# Exploring a nanobody against elongation factor 1-beta

Our target is elongation factor 1-beta from Aeropyrum pernix: MARVAVVVKVYPDDVSIDPKTLAERIKSKLPSGYEVLAEGEEPIAFGLKALKLVIAMNEDTEGGTEEVEQLLKNIEGVQEVEVENVSRMQ

And here is our starting binder, a nanobody: QLQLVETGGGLVKPGGSLRLSCVVSGFTSGFYLNAWVRQAPGKELEWVSSIFSNRRHGYYEDSVKGRFTISTDNAKNTLYLQMSSLKPEDTAVYYCARLTFIRGEGIQRKDHWGQGTQVTVSS

Predicted structure:
Amino acid sequence: MARVAVVVKVYPDDVSIDPKTLAERIKSKLPSGYEVLAEGEEPIAFGLKALKLVIAMNEDTEGGTEEVEQLLKNIEGVQEVEVENVSRMQ
Amino acid sequence: QLQLVETGGGLVKPGGSLRLSCVVSGFTSGFYLNAWVRQAPGKELEWVSSIFSNRRHGYYEDSVKGRFTISTDNAKNTLYLQMSSLKPEDTAVYYCARLTFIRGEGIQRKDHWGQGTQVTVSS
């Protein structure tokens, strides 16, 4: 069964948070069925950087991206999550 | 409508201190980021310091760490920059700014700027 790639932008709750630190925290807390495929950062403004992630998940996940959005929002250091794109991987 | 007004600039000798104030008129809901940004003569804008609306500790550009302190007074809706150990290279127009985030089709970002206050460090 095919998976989808979800591109998310993760806004930290503190300017001092290194995006790499936040990415490691997310990787350690995502449950099976979700896999971080890629990570990067996007400068926002005033020293603030957002973390950008590509997360794989099963195409047939009920509710689409809602579960992964809530999982990310509950991780320490995450202020907000924005889904930018959902694409089928195959 | 947000309006930001800086005060407290002036002429100060090297090694001196100065406190900048930024009074914000209007209401901001949700999370937002307060900042100081400066522009020296003939140079591009340089970020100085930032602090989130509900945080006690700010973040700083390397050249001002240990010398500058950003803070807020929520009761007065005022942002401060305490500057000490001032150097001639700190000479610039200092702007306060606020980055707000608005929910809509996604998260939209909007920055609000003051008109600046001149700081001159010279003997």

Let's look at the site. A target loop presents F46, which is surrounded by the binder's L33, A35, V37, W47, A97, L99, D111 and W113, while binder W47 and S50 hydrogen-bond to its backbone. Nearby, CDR2 meets the target's L48 and a loop carrying D13, D14, V15 and S16. CDR3 lies against strands bearing the target's Y11, I44, E80 and E82, and CDR1 reaches its Q79.

Every structure and binding effect here is computed rather than measured. Residues are numbered sequentially along each chain, without an antibody numbering scheme. We compare each mutant with the current lead, which to begin with is the starting nanobody.

## I107K

Introduced into the binder's CDR3, I107K gives a predicted affinity that is about the same. The isoleucine rests against target Y11, E80 and E82, and its backbone hydrogen-bonds to E82. Lysine might trade some packing for attraction to those glutamates, but its placement is too uncertain to tell. We keep I107.

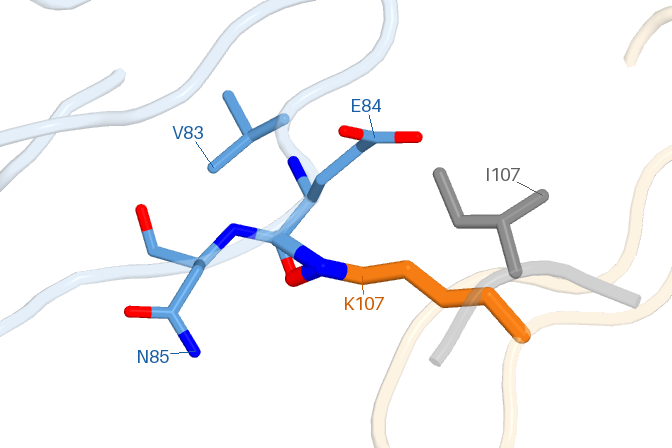
I107K near target V83, E84 and N85, with the old binder overlaid on the new pose, the old side chain gray, the new one orange and target residues blue. Only one of the repeated predictions is pictured each time, with dashes for its possible hydrogen bonds; a bond that most other predictions lack is treated as absent in the text.

## G106P

Applied to the current lead, G106P is predicted to disfavor binding. This CDR3 glycine only grazes target E82, and we have no reliable picture of the mutant. Proline restricts the backbone, so it may disturb the loop shape that positions the binder's neighboring I107. The glycine stays.

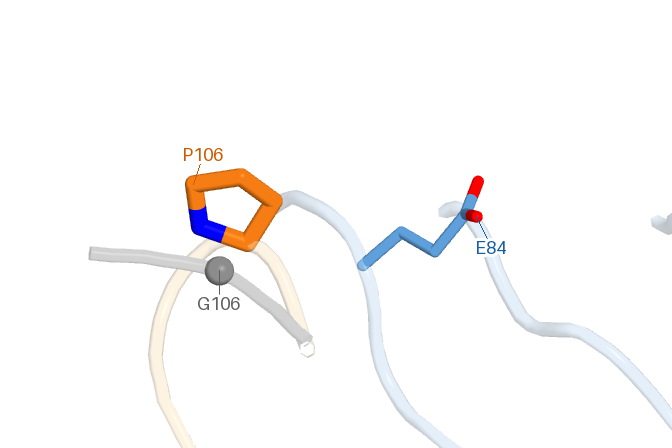
G106P near target E84, with the old binder overlaid on the new pose.

## A97V

Modelled engagement of the target by the A97V mutant is essentially unchanged. The alanine, at the base of CDR3, touches target F46. A slightly larger nonpolar group seems tolerable, although we cannot place the valine with confidence. We stay with alanine.

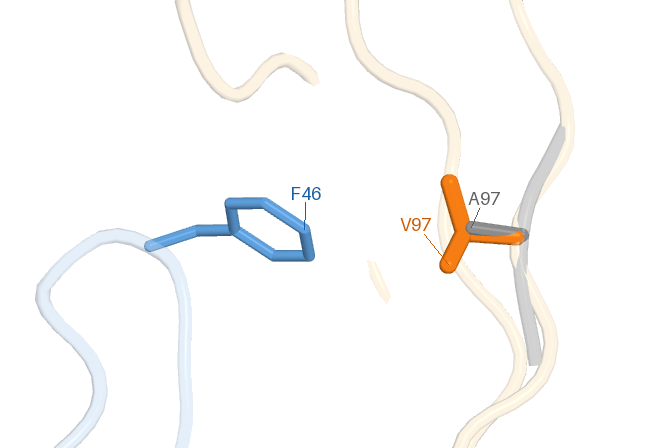
A97V beside target F46, with the old binder superimposed on the new pose.

## A35M

With A35M in CDR1, the binder's predicted affinity is compromised. This alanine also lines the pocket around target F46. The mutant's geometry is uncertain, but a long methionine could crowd the space that the ring needs. We keep A35.

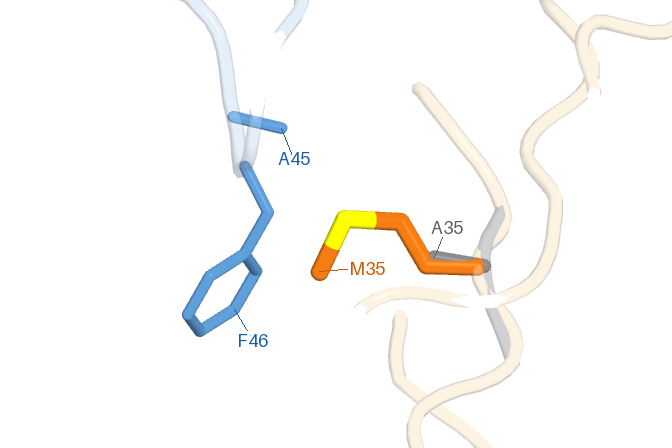
A35M beside target A45 and F46, with the old binder laid over the new pose.

## F52K

In CDR2 of the current lead, F52K is expected to work against binding. The phenylalanine lies across target D13, D14, V15 and L48. You might think lysine would suit the aspartates, but valine and leucine offer a nonpolar surface, and losing that packing may outweigh any attraction. Without a dependable pose, that remains an inference. We set lysine aside.

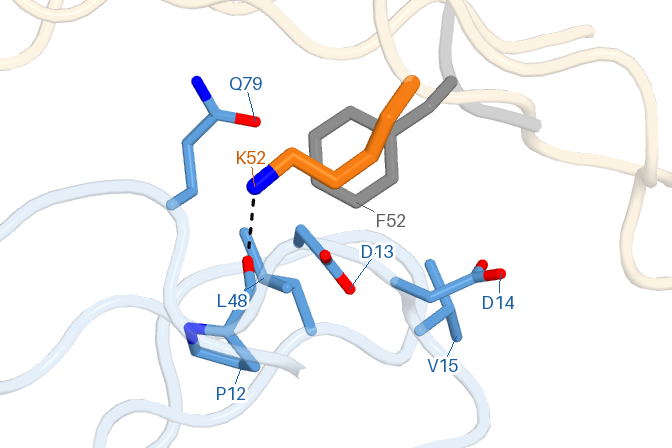
F52K with target D13, D14, V15 and L48.

## F52R

Predicted engagement wanes with the F52R mutant. Arginine, like lysine, puts a charge where phenylalanine covers target V15 and L48 alongside the aspartates. The same mismatch may apply, though the new contacts are unresolved. The current lead stands.

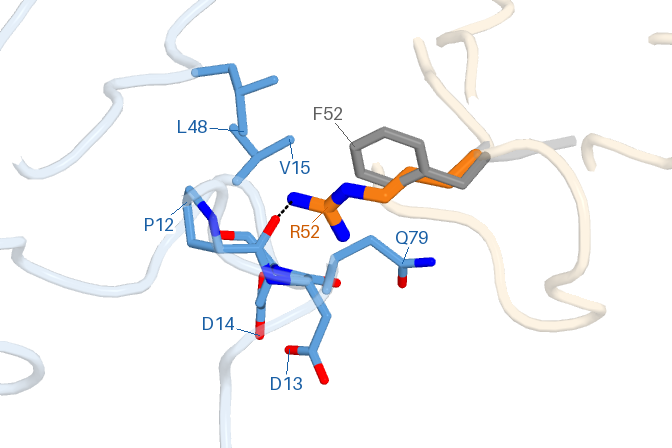
F52R among target D13, D14, V15 and L48, with the old binder overlaid on the new pose.

## F31T

Introduced into CDR1, F31T roughly conserves the computed affinity. The phenylalanine leans on target Q79, and we cannot say reliably where threonine sits. The ring apparently adds little in this version of the interface, but with no gain from replacing it, we retain F31.

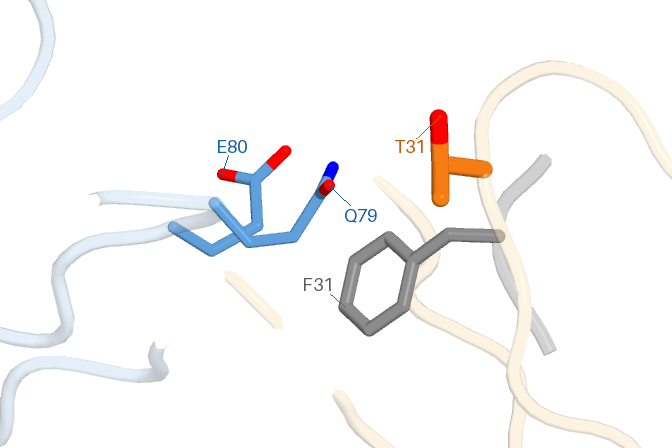
F31T beside target Q79 and E80.

## R55K

Applied to the current lead, R55K slightly favors predicted binding. In CDR2, arginine forms salt bridges with target D13 and D14 and rests against D14. Lysine directs both its packing and its salt bridge to D13. Perhaps the shorter side chain fits this acidic loop more comfortably, although the contacts alone don't explain the small gain. This mutant becomes the current lead.

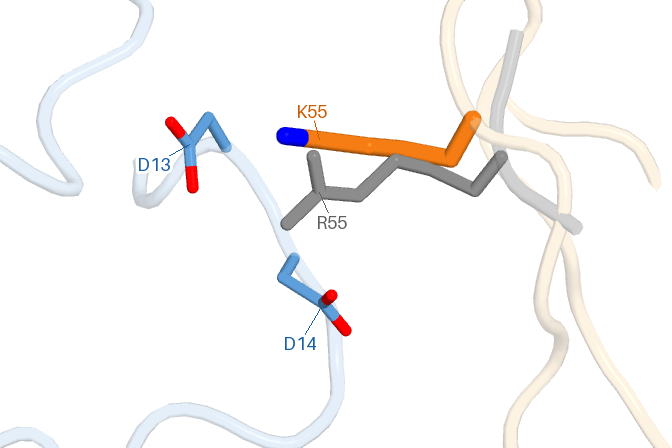
R55K beside target D13 and D14.

## F52R alongside K55

With K55 now in place, modelled engagement by the F52R mutant weakens again. It gives up the ring that meets target D13, D14, V15 and L48, and no trustworthy arrangement emerges for arginine. Changing the nearby binder residue does not seem to make a charge welcome here, so we carry forward only R55K.

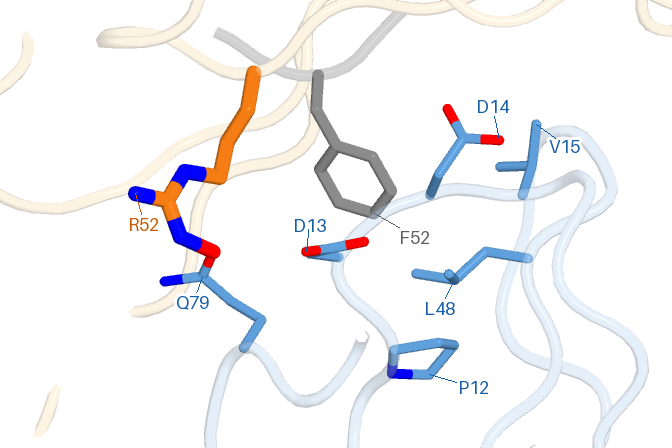
F52R with target D13, D14, V15 and L48.

## F101I

Placed in CDR3, F101I lowers the predicted affinity. The phenylalanine sits against target Y11, one aromatic ring meeting another. Isoleucine is also hydrophobic, so the ring's reach or flat face may be what matters, though the mutant's contacts are uncertain. F101 stays.

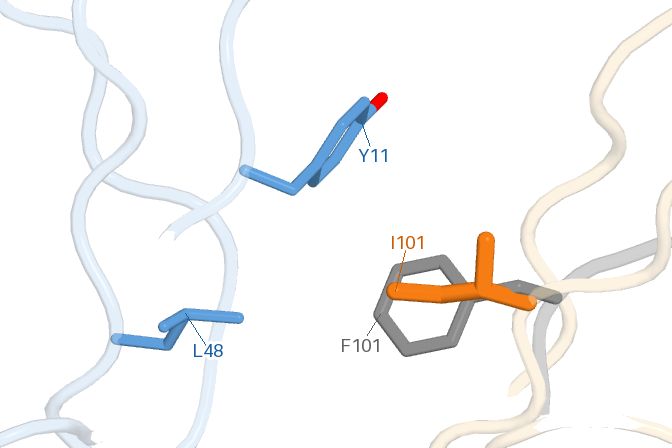
F101I near target Y11 and L48.

## L99Y

The replacement L99Y is computed to disfavor binding. This CDR3 leucine is part of the wall around target F46. Tyrosine brings a larger, rigid ring and a hydroxyl, either of which could be awkward in a nonpolar pocket. We lack a firm pose to distinguish those possibilities, and we keep leucine.

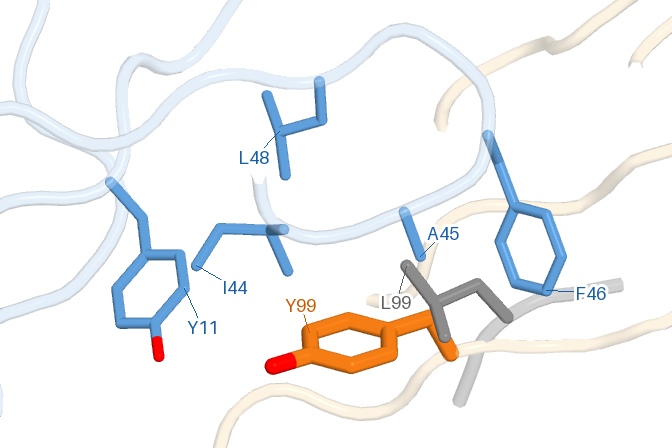
L99Y among target Y11, I44, A45, F46 and L48.

## F31R

Engagement of the target by the F31R mutant is predicted to decline. We lose the ring beside target Q79, but threonine removes it too, at no apparent cost. That points toward arginine's length or charge as the difficulty, tentatively, since its position is poorly defined. The current lead is unchanged.

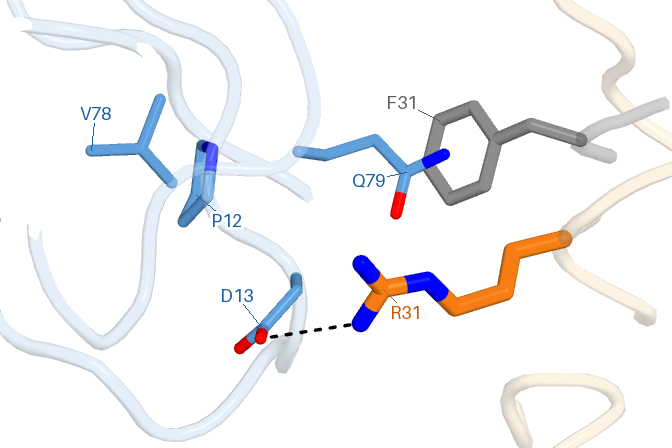
F31R near target P12, D13, V78 and Q79.

## F52M

Introduced into the binder, F52M gives a greatly improved predicted affinity. Notice that methionine touches the same target residues as phenylalanine: D13, D14, V15 and L48. The differences appear elsewhere. Binder F31 gains contact with target Y11, and binder F101 with target I44 and L48. Meanwhile, binder R109 gives up its salt bridge to target E42 and its packing against I44, but also escapes the like charge of target K9.

One reading is that a flexible, nonpolar side chain preserves the local packing while letting the rest of the nanobody settle more closely. The current lead now carries R55K and F52M.

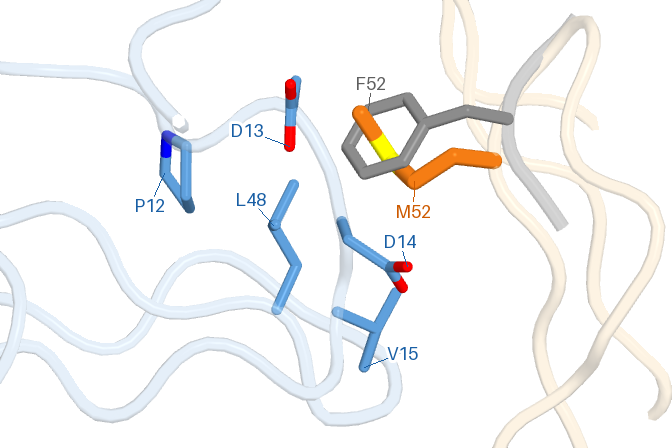
F52M with target P12, D13, D14, V15 and L48.

## M52H

Applied to this new lead, M52H strongly disfavors modelled binding. Histidine still touches target D13, D14 and V15, and even hydrogen-bonds to the V15 backbone, but it loses L48. Binder L33 and S50 pick up target V15, and binder R109 regains target I44. However, binder F31 leaves target Y11, and binder L33 leaves target F46.

The added contacts apparently cannot repay the lost hydrophobic packing. That fits with lysine and arginine, the other polar side chains we have seen here. We keep methionine.

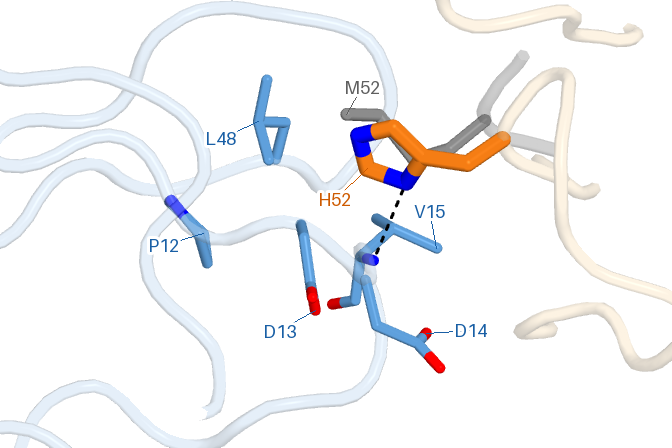
M52H with target P12, D13, D14, V15 and L48.

## F31Q

Predicted engagement falls sharply with the F31Q mutant. In the current lead, F31 lies against target Y11 and E80 as well as Q79. Glutamine, which cannot be placed reliably, may be a poor substitute for that broad ring. Why, then, is threonine tolerated earlier? That comparison precedes the Y11 contact, so the ring may matter more now, though both the replacement and the background differ. F31 remains.

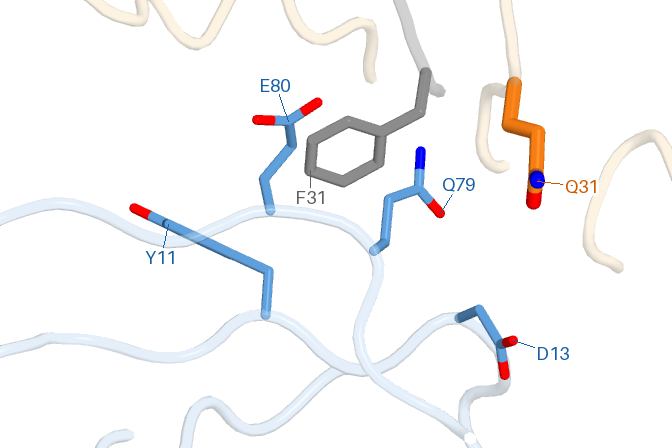
F31Q near target Y11, D13, Q79 and E80.

## S50W

With S50W in CDR2, the computed affinity is severely compromised. Serine hydrogen-bonds to the backbone of target F46. Tryptophan also makes such a bond and adds packing against target V15 and F46, while binder N54 gains a hydrogen bond to target Q79. But the binder's L33, V37 and M52 lose touch with target L48, F46 and D14, respectively. The bulky ring probably makes its own contacts at its neighbors' expense, so we keep serine.

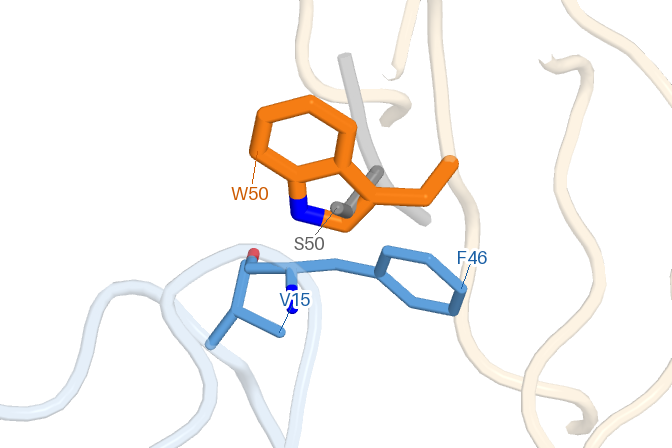
S50W beside target V15 and F46.

## R103K

Applied to the current lead, R103K is predicted to favor binding. This CDR3 arginine forms a salt bridge with target E80 and a hydrogen bond to the V81 backbone, close to the like charge of target K73. Lysine retains all of that, adds a salt bridge to target E69 and nestles against E80. Pairing with both glutamates plausibly offsets the nearby positive charge better. We carry this replacement forward.

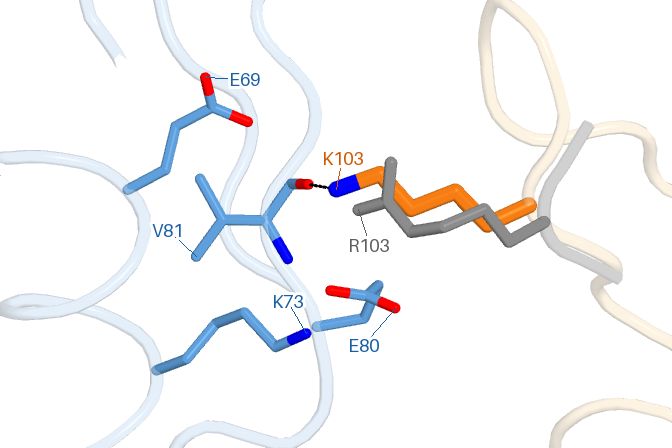
R103K among target E69, K73, E80 and V81.

## R55K, F52M and R103K together

That brings us to the best design overall: QLQLVETGGGLVKPGGSLRLSCVVSGFTSGFYLNAWVRQAPGKELEWVSSIMSNKRHGYYEDSVKGRFTISTDNAKNTLYLQMSSLKPEDTAVYYCARLTFIKGEGIQRKDHWGQGTQVTVSS

Its predicted binding is far better than that of the starting nanobody, with moderate confidence in the modelled interface. R55K contributes a slight step, F52M a large one and R103K a clear further gain.

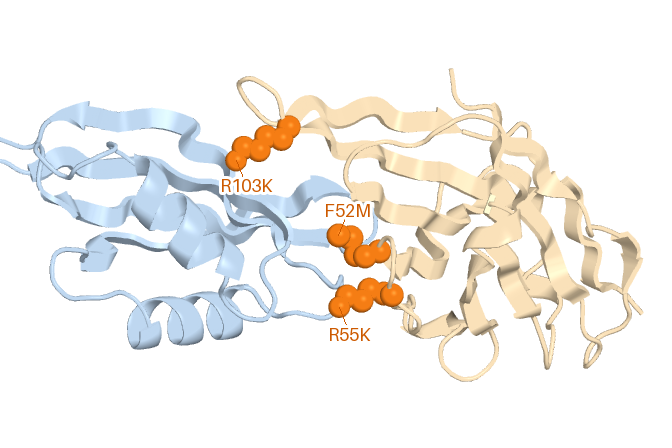
The whole final complex, with the target pale blue, the binder pale orange and the side chains from F52M, R55K and R103K as orange spheres.

So what does this target want from a binder? The predictions favor a hydrophobic pocket for its F46, built from binder L33, A35, V37, W47, A97, L99 and W113, with W47 and S50 hydrogen-bonding to the target backbone. Around that pocket, they favor flexible, nonpolar methionine at binder position 52, against target V15 and L48. They also favor phenylalanine against target Y11, at binder position 101 and, once M52 is present, at 31. Lysine is preferred to arginine at binder positions 55 and 103, the first facing target D13 and the second E69 and E80.

The predictions argue against extra bulk at binder positions 35, 50 and 99, proline at 106, arginine or glutamine at 31, and basic or polar side chains like those tried at 52. A nearby acidic residue is not enough reason to add a positive charge: the favored designs keep their hydrophobic packing intact and place their lysines where salt bridges can form alongside it.